# Side-chain substitutions in a minibinder against an ASCH domain

A loop tryptophan is the most distinctive residue of this site on the target, an ASCH domain-containing protein. The starting binder is an 86-residue helical minibinder. All structures and outcomes here come from computation, not from measurement.

Target sequence: MKVLSLMEPWGSLIKEKVKYIETRSWKTNYRGELYIHTSLKKIPKNDERIRELVNLLKDKDIKYGYIIAKCNLVDCIYMDEEFINKIKTENPTEYKCGEYAVGRYAWVLKDIRKIEPIQAKGHLGIWNY

Starting binder sequence: QRSMAEQLQEMMEQEASPGLQDAFEALVQLASKRAGFSDADAGSGDPAILSKLEFTDEDLREASARLSPEQARKLREAYEEVRRQQ

Co-folded model of the target and the binder:
């Protein structure tokens, strides 16, 4: 089982189908089934950007230290100015859910499904459960 | 005593910064590829992989070139702190 750990609220934003692109500074050639895990680090309460993202979850419950969803990693796209501008203008909500800059990578997720939460200690990168 | 890579991962997790987590993942990916791990396992913080990694100054330099100046500085500071404890 291949797993990717994210801090909240970004893990729940994927689970609730608000976020479909994970942004990273490194490229992956992995494609296929990917589980989404939420790290133990708590949401910074005093950050306005974080508060805005949490508001997109409305009243959904947030769990820390769990595998909460599965999806399919279908693409890994290099970010150039054209790509960034397209996301920013055509999908401003997605743009707010990641960090977009030239030289970074967009990991495109599809077929997102909730699962019964599985308690697990997270690791960095794509890790095996 | 745990490996340098394992100590660095624990330090990065305590900082609670997505940018710093991303920086460390880039470093692990470079070291994993140089060590001959598959593309599916490269960049993994899995203990079975991480315990086998050694970071070089070249790995740090290359990972830092992909990062903002602030992220690169924080990554180097963490790397040197763990190295001093080795």
């Amino acid at each position: 089982m291949k797993v990717l750990s994210l801090m909240e609220p970004w893990g729940s934003l994927i689970k609730e189908k608000v976020k479909y692109i994970e942004t990273r500074s490194w490229k992956t050639n992995y494609r296929g089934e990917l589980y989404i895990h939420t790290s133990l680090k708590k949401i910074p309460k005093n950050d306005e950007r974080i508060r805005e993202l949490v508001n997109l979850l409305k009243d959904k419950d947030i769990k820390y230290g769990y595998i909460i969803a599965k999806c399919n990693l279908v693409d890994c796209i290099y970010m150039d100015e054209e790509f960034i501008n397209k996301i920013k203008t055509e999908n401003p909500t997605e743009y707010k859910c990641g960090e977009y800059a030239v030289g970074r990578y967009a990991w495109v997720l599809k077929d997102i499904r909730k699962i019964e939460p599985i308690q697990a200690k997270g690791h960095l990168g794509i890790w095996n459960y | 005593q745990r490996s340098m890579a394992e100590q660095l991962q624990e330090m990065m997790e305590q900082e609670a910064s997505p940018g710093l987590q991303d920086a460390f993942e880039a470093l692990v990916q470079l070291a994993s590829k140089r060590a001959g791990f598959s593309d599916a396992d490269a960049g993994s913080g899995d203990p079975a992989i991480l315990s086998k990694l050694e970071f070089t100054d070249e790995d740090l330099r290359e990972a830092s070139a992909r990062l903002s100046p602030e992220q690169a500085r924080k990554l180097r500071e963490a790397y040197e702190e763990v190295r001093r404890q080795q």

The binder's second helix lies against that tryptophan, Trp26, and against target Leu124. Binder Asp22 and Glu25 form salt bridges with target Arg104 and Arg24, respectively. Each variant is built from and compared with the reference, the best design at that point.

## The Trp26 loop and its surroundings

When Glu25Ala/Gly45Gln is introduced into the starting design, predicted binding declines sharply. Besides its salt bridge, Glu25 hydrogen-bonds to target Trp26 and the Gly125 backbone, while Gly45 pairs backbone to backbone with target Leu124. Alanine cannot replace the carboxylate, and glutamine may strain the loop, but the variant cannot be placed reliably and the effects are not separated.

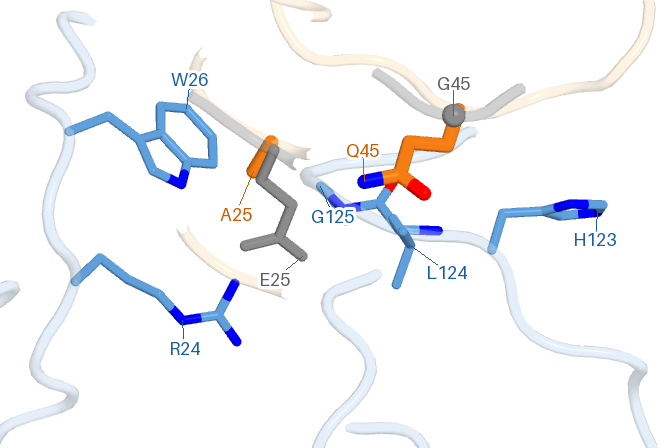
Glu25Ala/Gly45Gln overlaid on the earlier pose, with old side chains gray, new ones orange, and target Arg24, Trp26, Leu124 and Gly125 blue. Each close-up shows one of several predicted models, with close polar atoms joined by dashes; the text follows the consensus of the predictions, so the two can differ.

The Ala26His variant's predicted affinity increases, and it becomes the reference. Alanine only rests against target Trp26, whereas histidine keeps that contact and adds a hydrogen bond to target Ser25. A ring that is both aromatic and polar plausibly suits these neighbors.

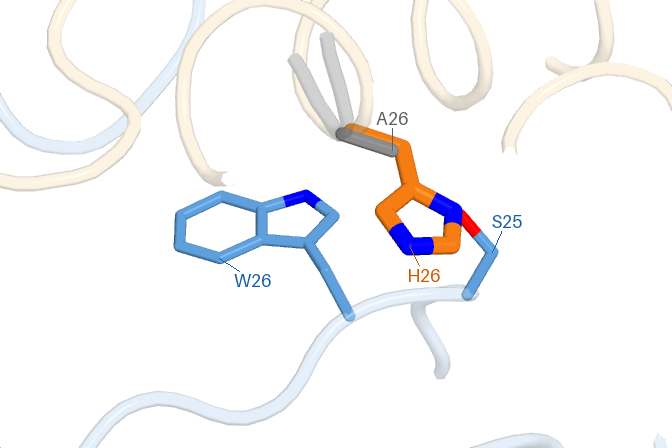
Ala26His beside target Ser25 and Trp26.

Gln14Ala/Asp39Glu seems to enhance modelled affinity, and both substitutions are retained. Position 14 gives up a hydrogen bond from its backbone to target Lys41, while Glu39 bonds to target Asn29 as aspartate does. These contacts do not explain the gain.

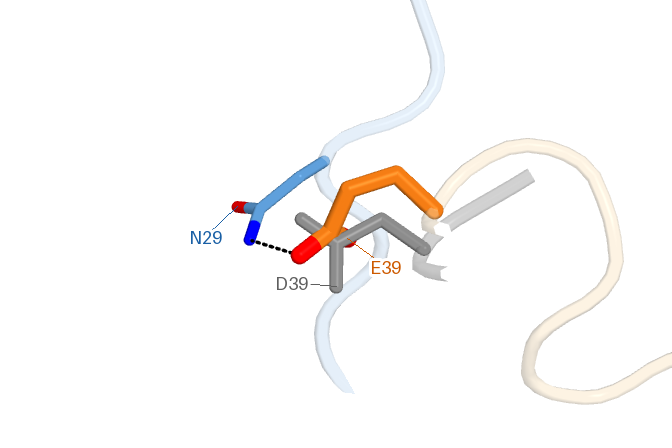
Asp39Glu beside target Asn29.

## The flanking helix and loops

When Glu13Tyr/Gly19Leu/Val28Ser/Arg66His is introduced, predicted binding improves, and all four are carried forward. Position 13 trades contact with target Leu124 for hydrogen bonds to Ser39 and the backbones of Leu40 and Lys41. Leu19 reaches target Glu99, while position 28 still has no stable partner. His66 keeps arginine's contacts with target Val102 and Gly103 and adds Arg104. Broader coverage may help, although no single substitution can be credited.

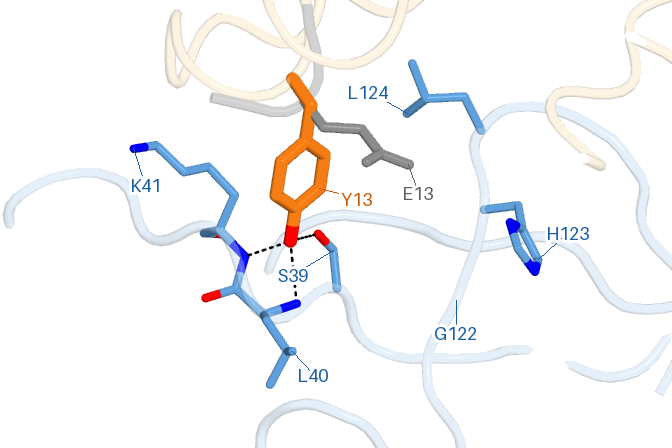
Glu13Tyr among target Ser39, Leu40, Lys41 and Leu124.

The Ser44Asn/His66Thr variant's computed affinity increases, making it the reference. Where serine bonds to the backbone of target Ile126, the longer Asn44 bonds to His123 and Asn128 and touches Trp127. Thr66 stays against target Gly103 and Arg104 but loses the hydrogen bond to the Val102 backbone. Elsewhere, binder Glu39 gains a bond to target Thr28, while binder Asp41 and Gly45 lose their links to target Lys2 and Leu124. The loop's new bonds may outweigh those lost.

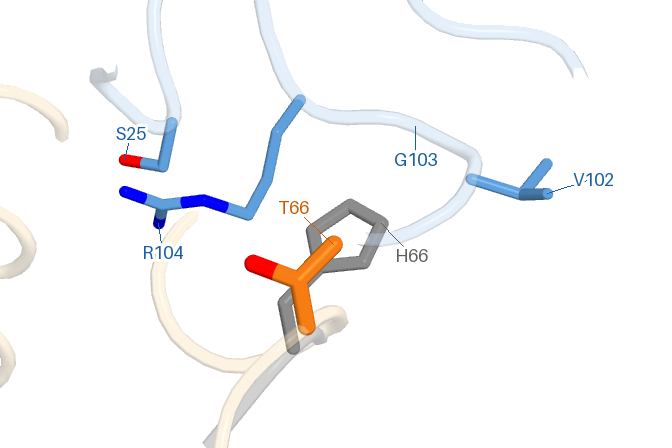
His66Thr beside target Val102, Gly103 and Arg104.

Gln9Tyr/Phe24Tyr appears to enhance predicted affinity, and both tyrosines are kept. Glutamine only grazes target Leu124, but Tyr9 lies against it and hydrogen-bonds to His123. Position 24 contacts target Leu124 with either ring, and binder Tyr13 gains a bond to the backbone of target Gly122. This comparison alone cannot divide the credit.

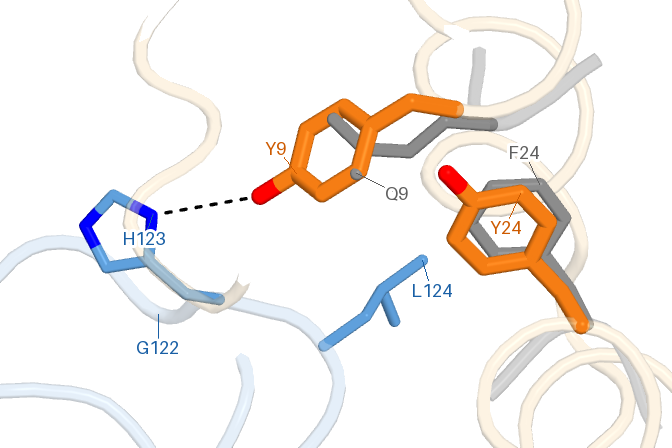
Gln9Tyr/Phe24Tyr around target Gly122, His123 and Leu124.

## Loop contacts near target Gly103 and Ile126

When Thr66His is introduced alone, predicted binding declines. Histidine restores the bond to the target's Val102 backbone and still touches Gly103 and Arg104, so the contacts do not account for the loss. The smaller threonine may simply fit with less strain.

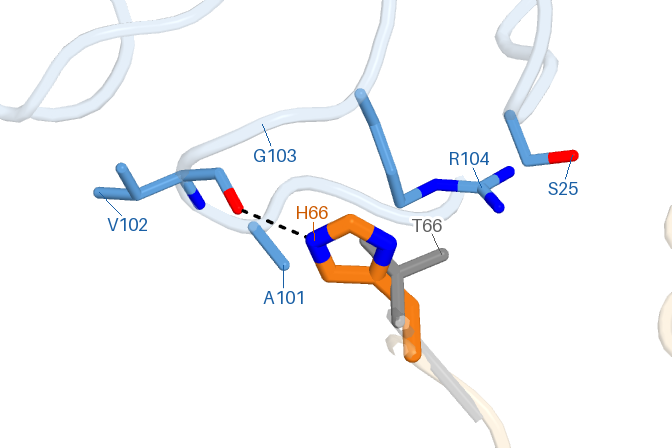
Thr66His beside target Val102, Gly103 and Arg104.

The Ala40Leu/Thr66His variant's modelled affinity decreases greatly. Leu40 keeps target Ile126 but exchanges Lys2 for Tyr30, His66 again bonds to target Val102, and binder Pro18 loses target Ile43. The drop exceeds that of Thr66His alone, suggesting that bulk at position 40 is poorly accommodated.

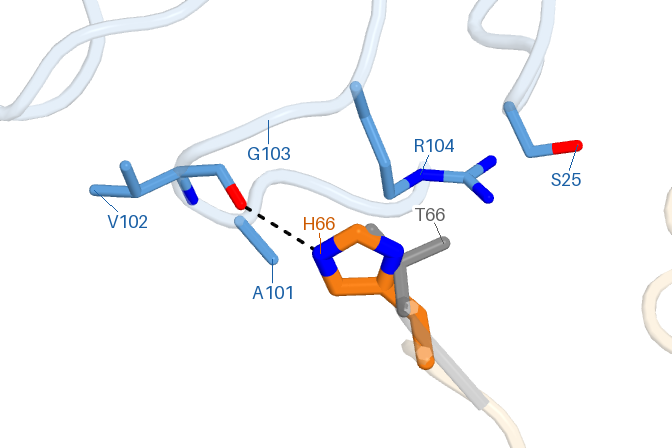
Thr66His, from Ala40Leu/Thr66His, near target Val102, Gly103 and Arg104.

Glu39Phe seems to diminish computed affinity. Glutamate hydrogen-bonds to target Thr28 and the Asn29 backbone, whereas phenylalanine turns to Trp26 and Gly125. Binder Tyr13 and Ala40 also lose target Gly122 and Ile126. The new aromatic packing apparently fails to repay these losses.

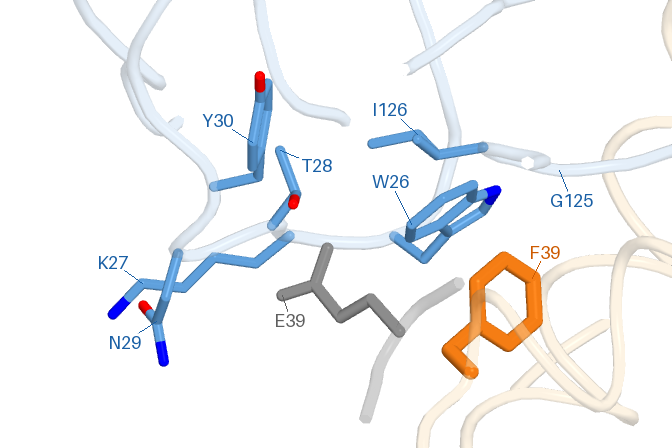
Glu39Phe among target Trp26, Thr28, Asn29 and Gly125.

When Asn44Ser/Thr66His is introduced, predicted binding declines steeply. His66 regains its bond to target Val102, but Ser44 has no lasting contact in place of asparagine's bonds to target His123 and Asn128. Since Thr66His alone costs less, the reach of the Asn44 amide probably matters.

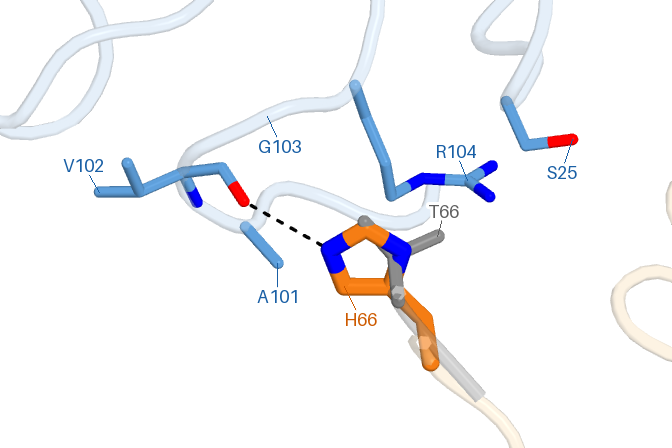
Thr66His, from Asn44Ser/Thr66His, near target Val102, Gly103 and Arg104.

## Peripheral loops and the helical face

The Glu15Asn variant's predicted affinity is roughly maintained, and the reference stays unchanged. Glutamate skims target Met7 and Lys41, and asparagine skims only Lys41. Charge seems to matter little at so marginal a position.

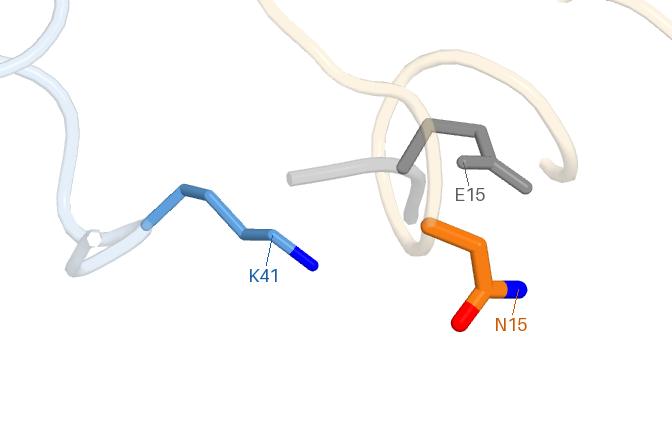
Glu15Asn beside target Lys41.

Asp41Glu/Thr66His appears to diminish modelled affinity. Neither acid at position 41 engages the target consistently, and His66 adds its usual bond to target Val102. The result resembles Thr66His alone, which is therefore the likely cause.

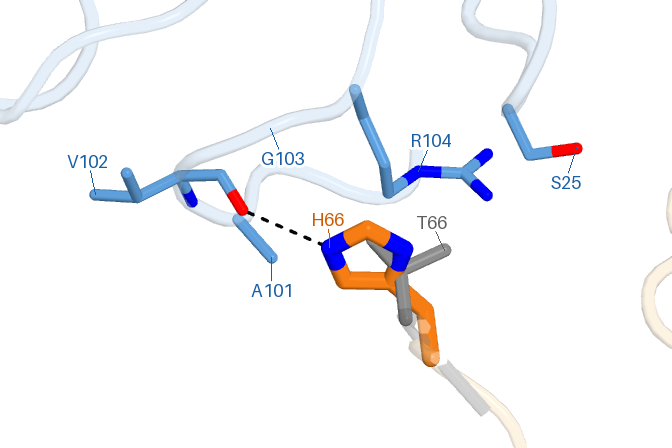
Thr66His, from Asp41Glu/Thr66His, near target Val102, Gly103 and Arg104.

When His26Met/Thr66Asp is introduced, predicted binding falls far below the reference. Methionine still touches target Ser25 and Trp26 but lacks histidine's hydrogen bond. Asp66 leaves target Gly103 and only brushes Arg104, despite their opposite charges. Either loss could contribute.

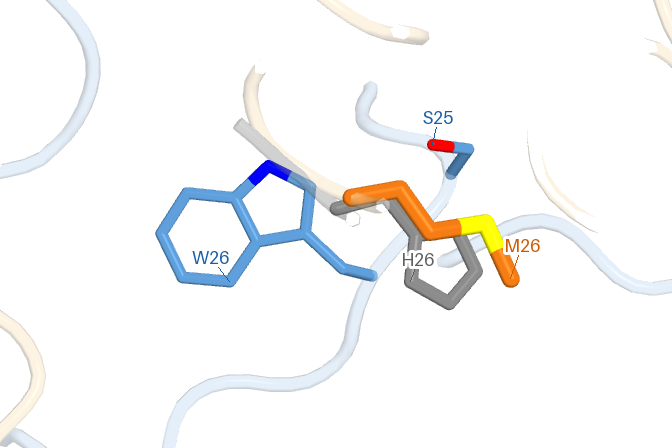
His26Met beside target Ser25 and Trp26.

The Ser17Asp/Asp41Glu variant's computed affinity is about the same, and neither substitution is adopted. Position 17 remains at the fringe of target Met7, and Glu41 scarcely reaches target Asn128. Binder Tyr9 and Tyr13 lose their bonds to target His123 and Gly122, which suggests that those bonds are dispensable.

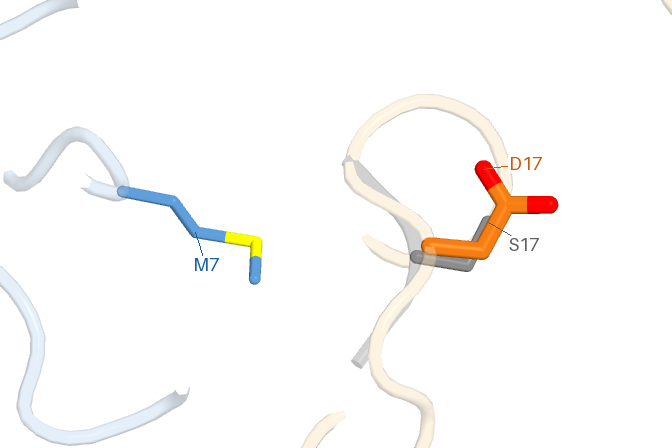
Ser17Asp beside target Met7.

Tyr9Gln seems to leave predicted affinity intact, and the reference keeps tyrosine. Glutamine loses the bond to target His123 and most contact with Leu124. As this reversal costs little, the earlier gain from Gln9Tyr/Phe24Tyr probably owes more to Tyr24, although its contacts do not reveal why.

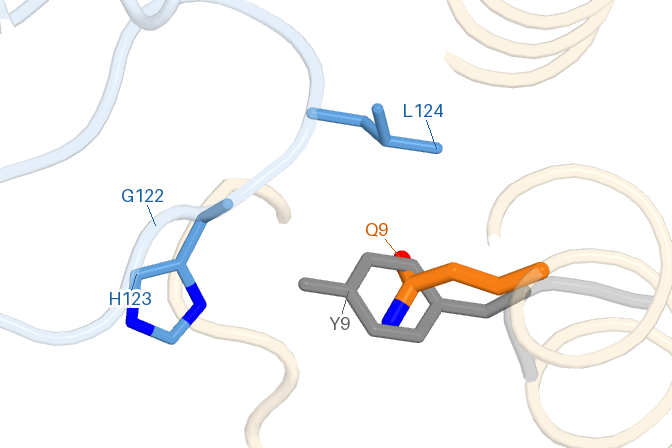
Tyr9Gln beside target Gly122, His123 and Leu124.

When Gln7Tyr/Tyr24Leu/His26Leu/Asn44Ser is introduced, predicted binding declines sharply. Position 7 has no stable contact before or after, and Leu24 still meets target Leu124. Leu26 keeps target Trp26 but loses Ser25, and Ser44 forfeits the bonds to target His123 and Asn128. The polar losses at 26 and 44 echo earlier variants and are plausible causes, though neither is isolated.

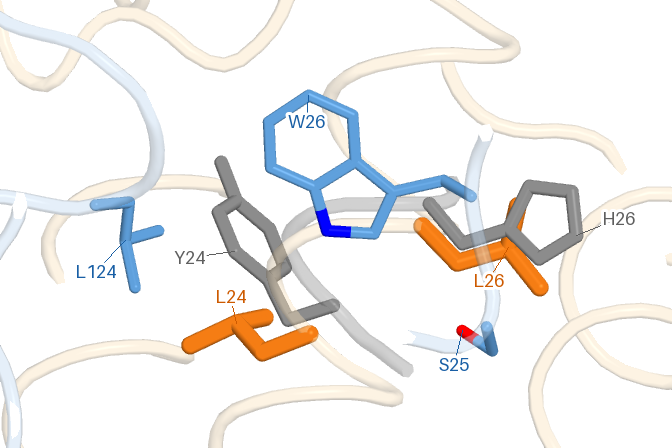
Tyr24Leu/His26Leu among target Ser25, Trp26 and Leu124.

## The complete interface

The best design is the reference established by Gln9Tyr/Phe24Tyr. It has a confidently modelled interface and is predicted to bind far better than the start, from which it differs by Gln9Tyr/Glu13Tyr/Gln14Ala/Gly19Leu/Phe24Tyr/Ala26His/Val28Ser/Asp39Glu/Ser44Asn/Arg66Thr.

Final binder sequence: QRSMAEQLYEMMYAEASPLLQDAYEHLSQLASKRAGFSEADAGNGDPAILSKLEFTDEDLREASATLSPEQARKLREAYEEVRRQQ

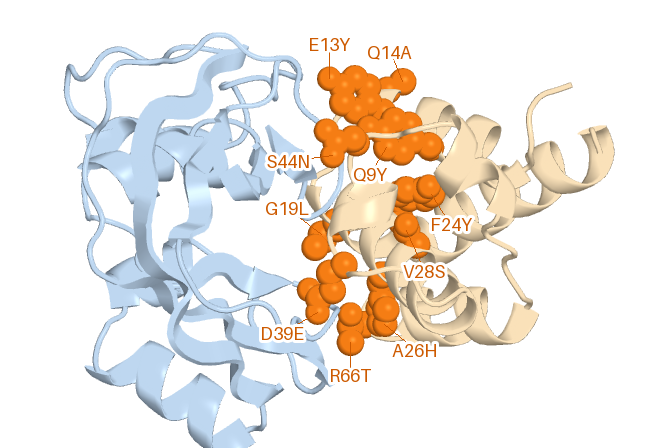
The final complex, with the target pale blue, the binder pale orange and side chains that differ from the start as orange spheres.

The predictions favor a binder whose second helix presents acids at 22 and 25 to target Arg104 and Arg24, with a histidine at 26 that both touches Trp26 and bonds to Ser25. Tyrosines at 13 and 24 cover target Leu124 in the best model. In the loops, the preferred residues are a hydrogen-bonding glutamate at 39, a small alanine at 40, an asparagine at 44 that reaches target Asn128, and a compact threonine at 66. Binder positions 9, 15, 17 and 41 appear tolerant of the substitutions tried.

The predictions argue directly against phenylalanine at 39 and histidine at 66. From combined substitutions, they also disfavor added bulk at 40, shortening Asn44, nonpolar replacements for His26, aspartate at 66, and replacing Glu25 and Gly45 together.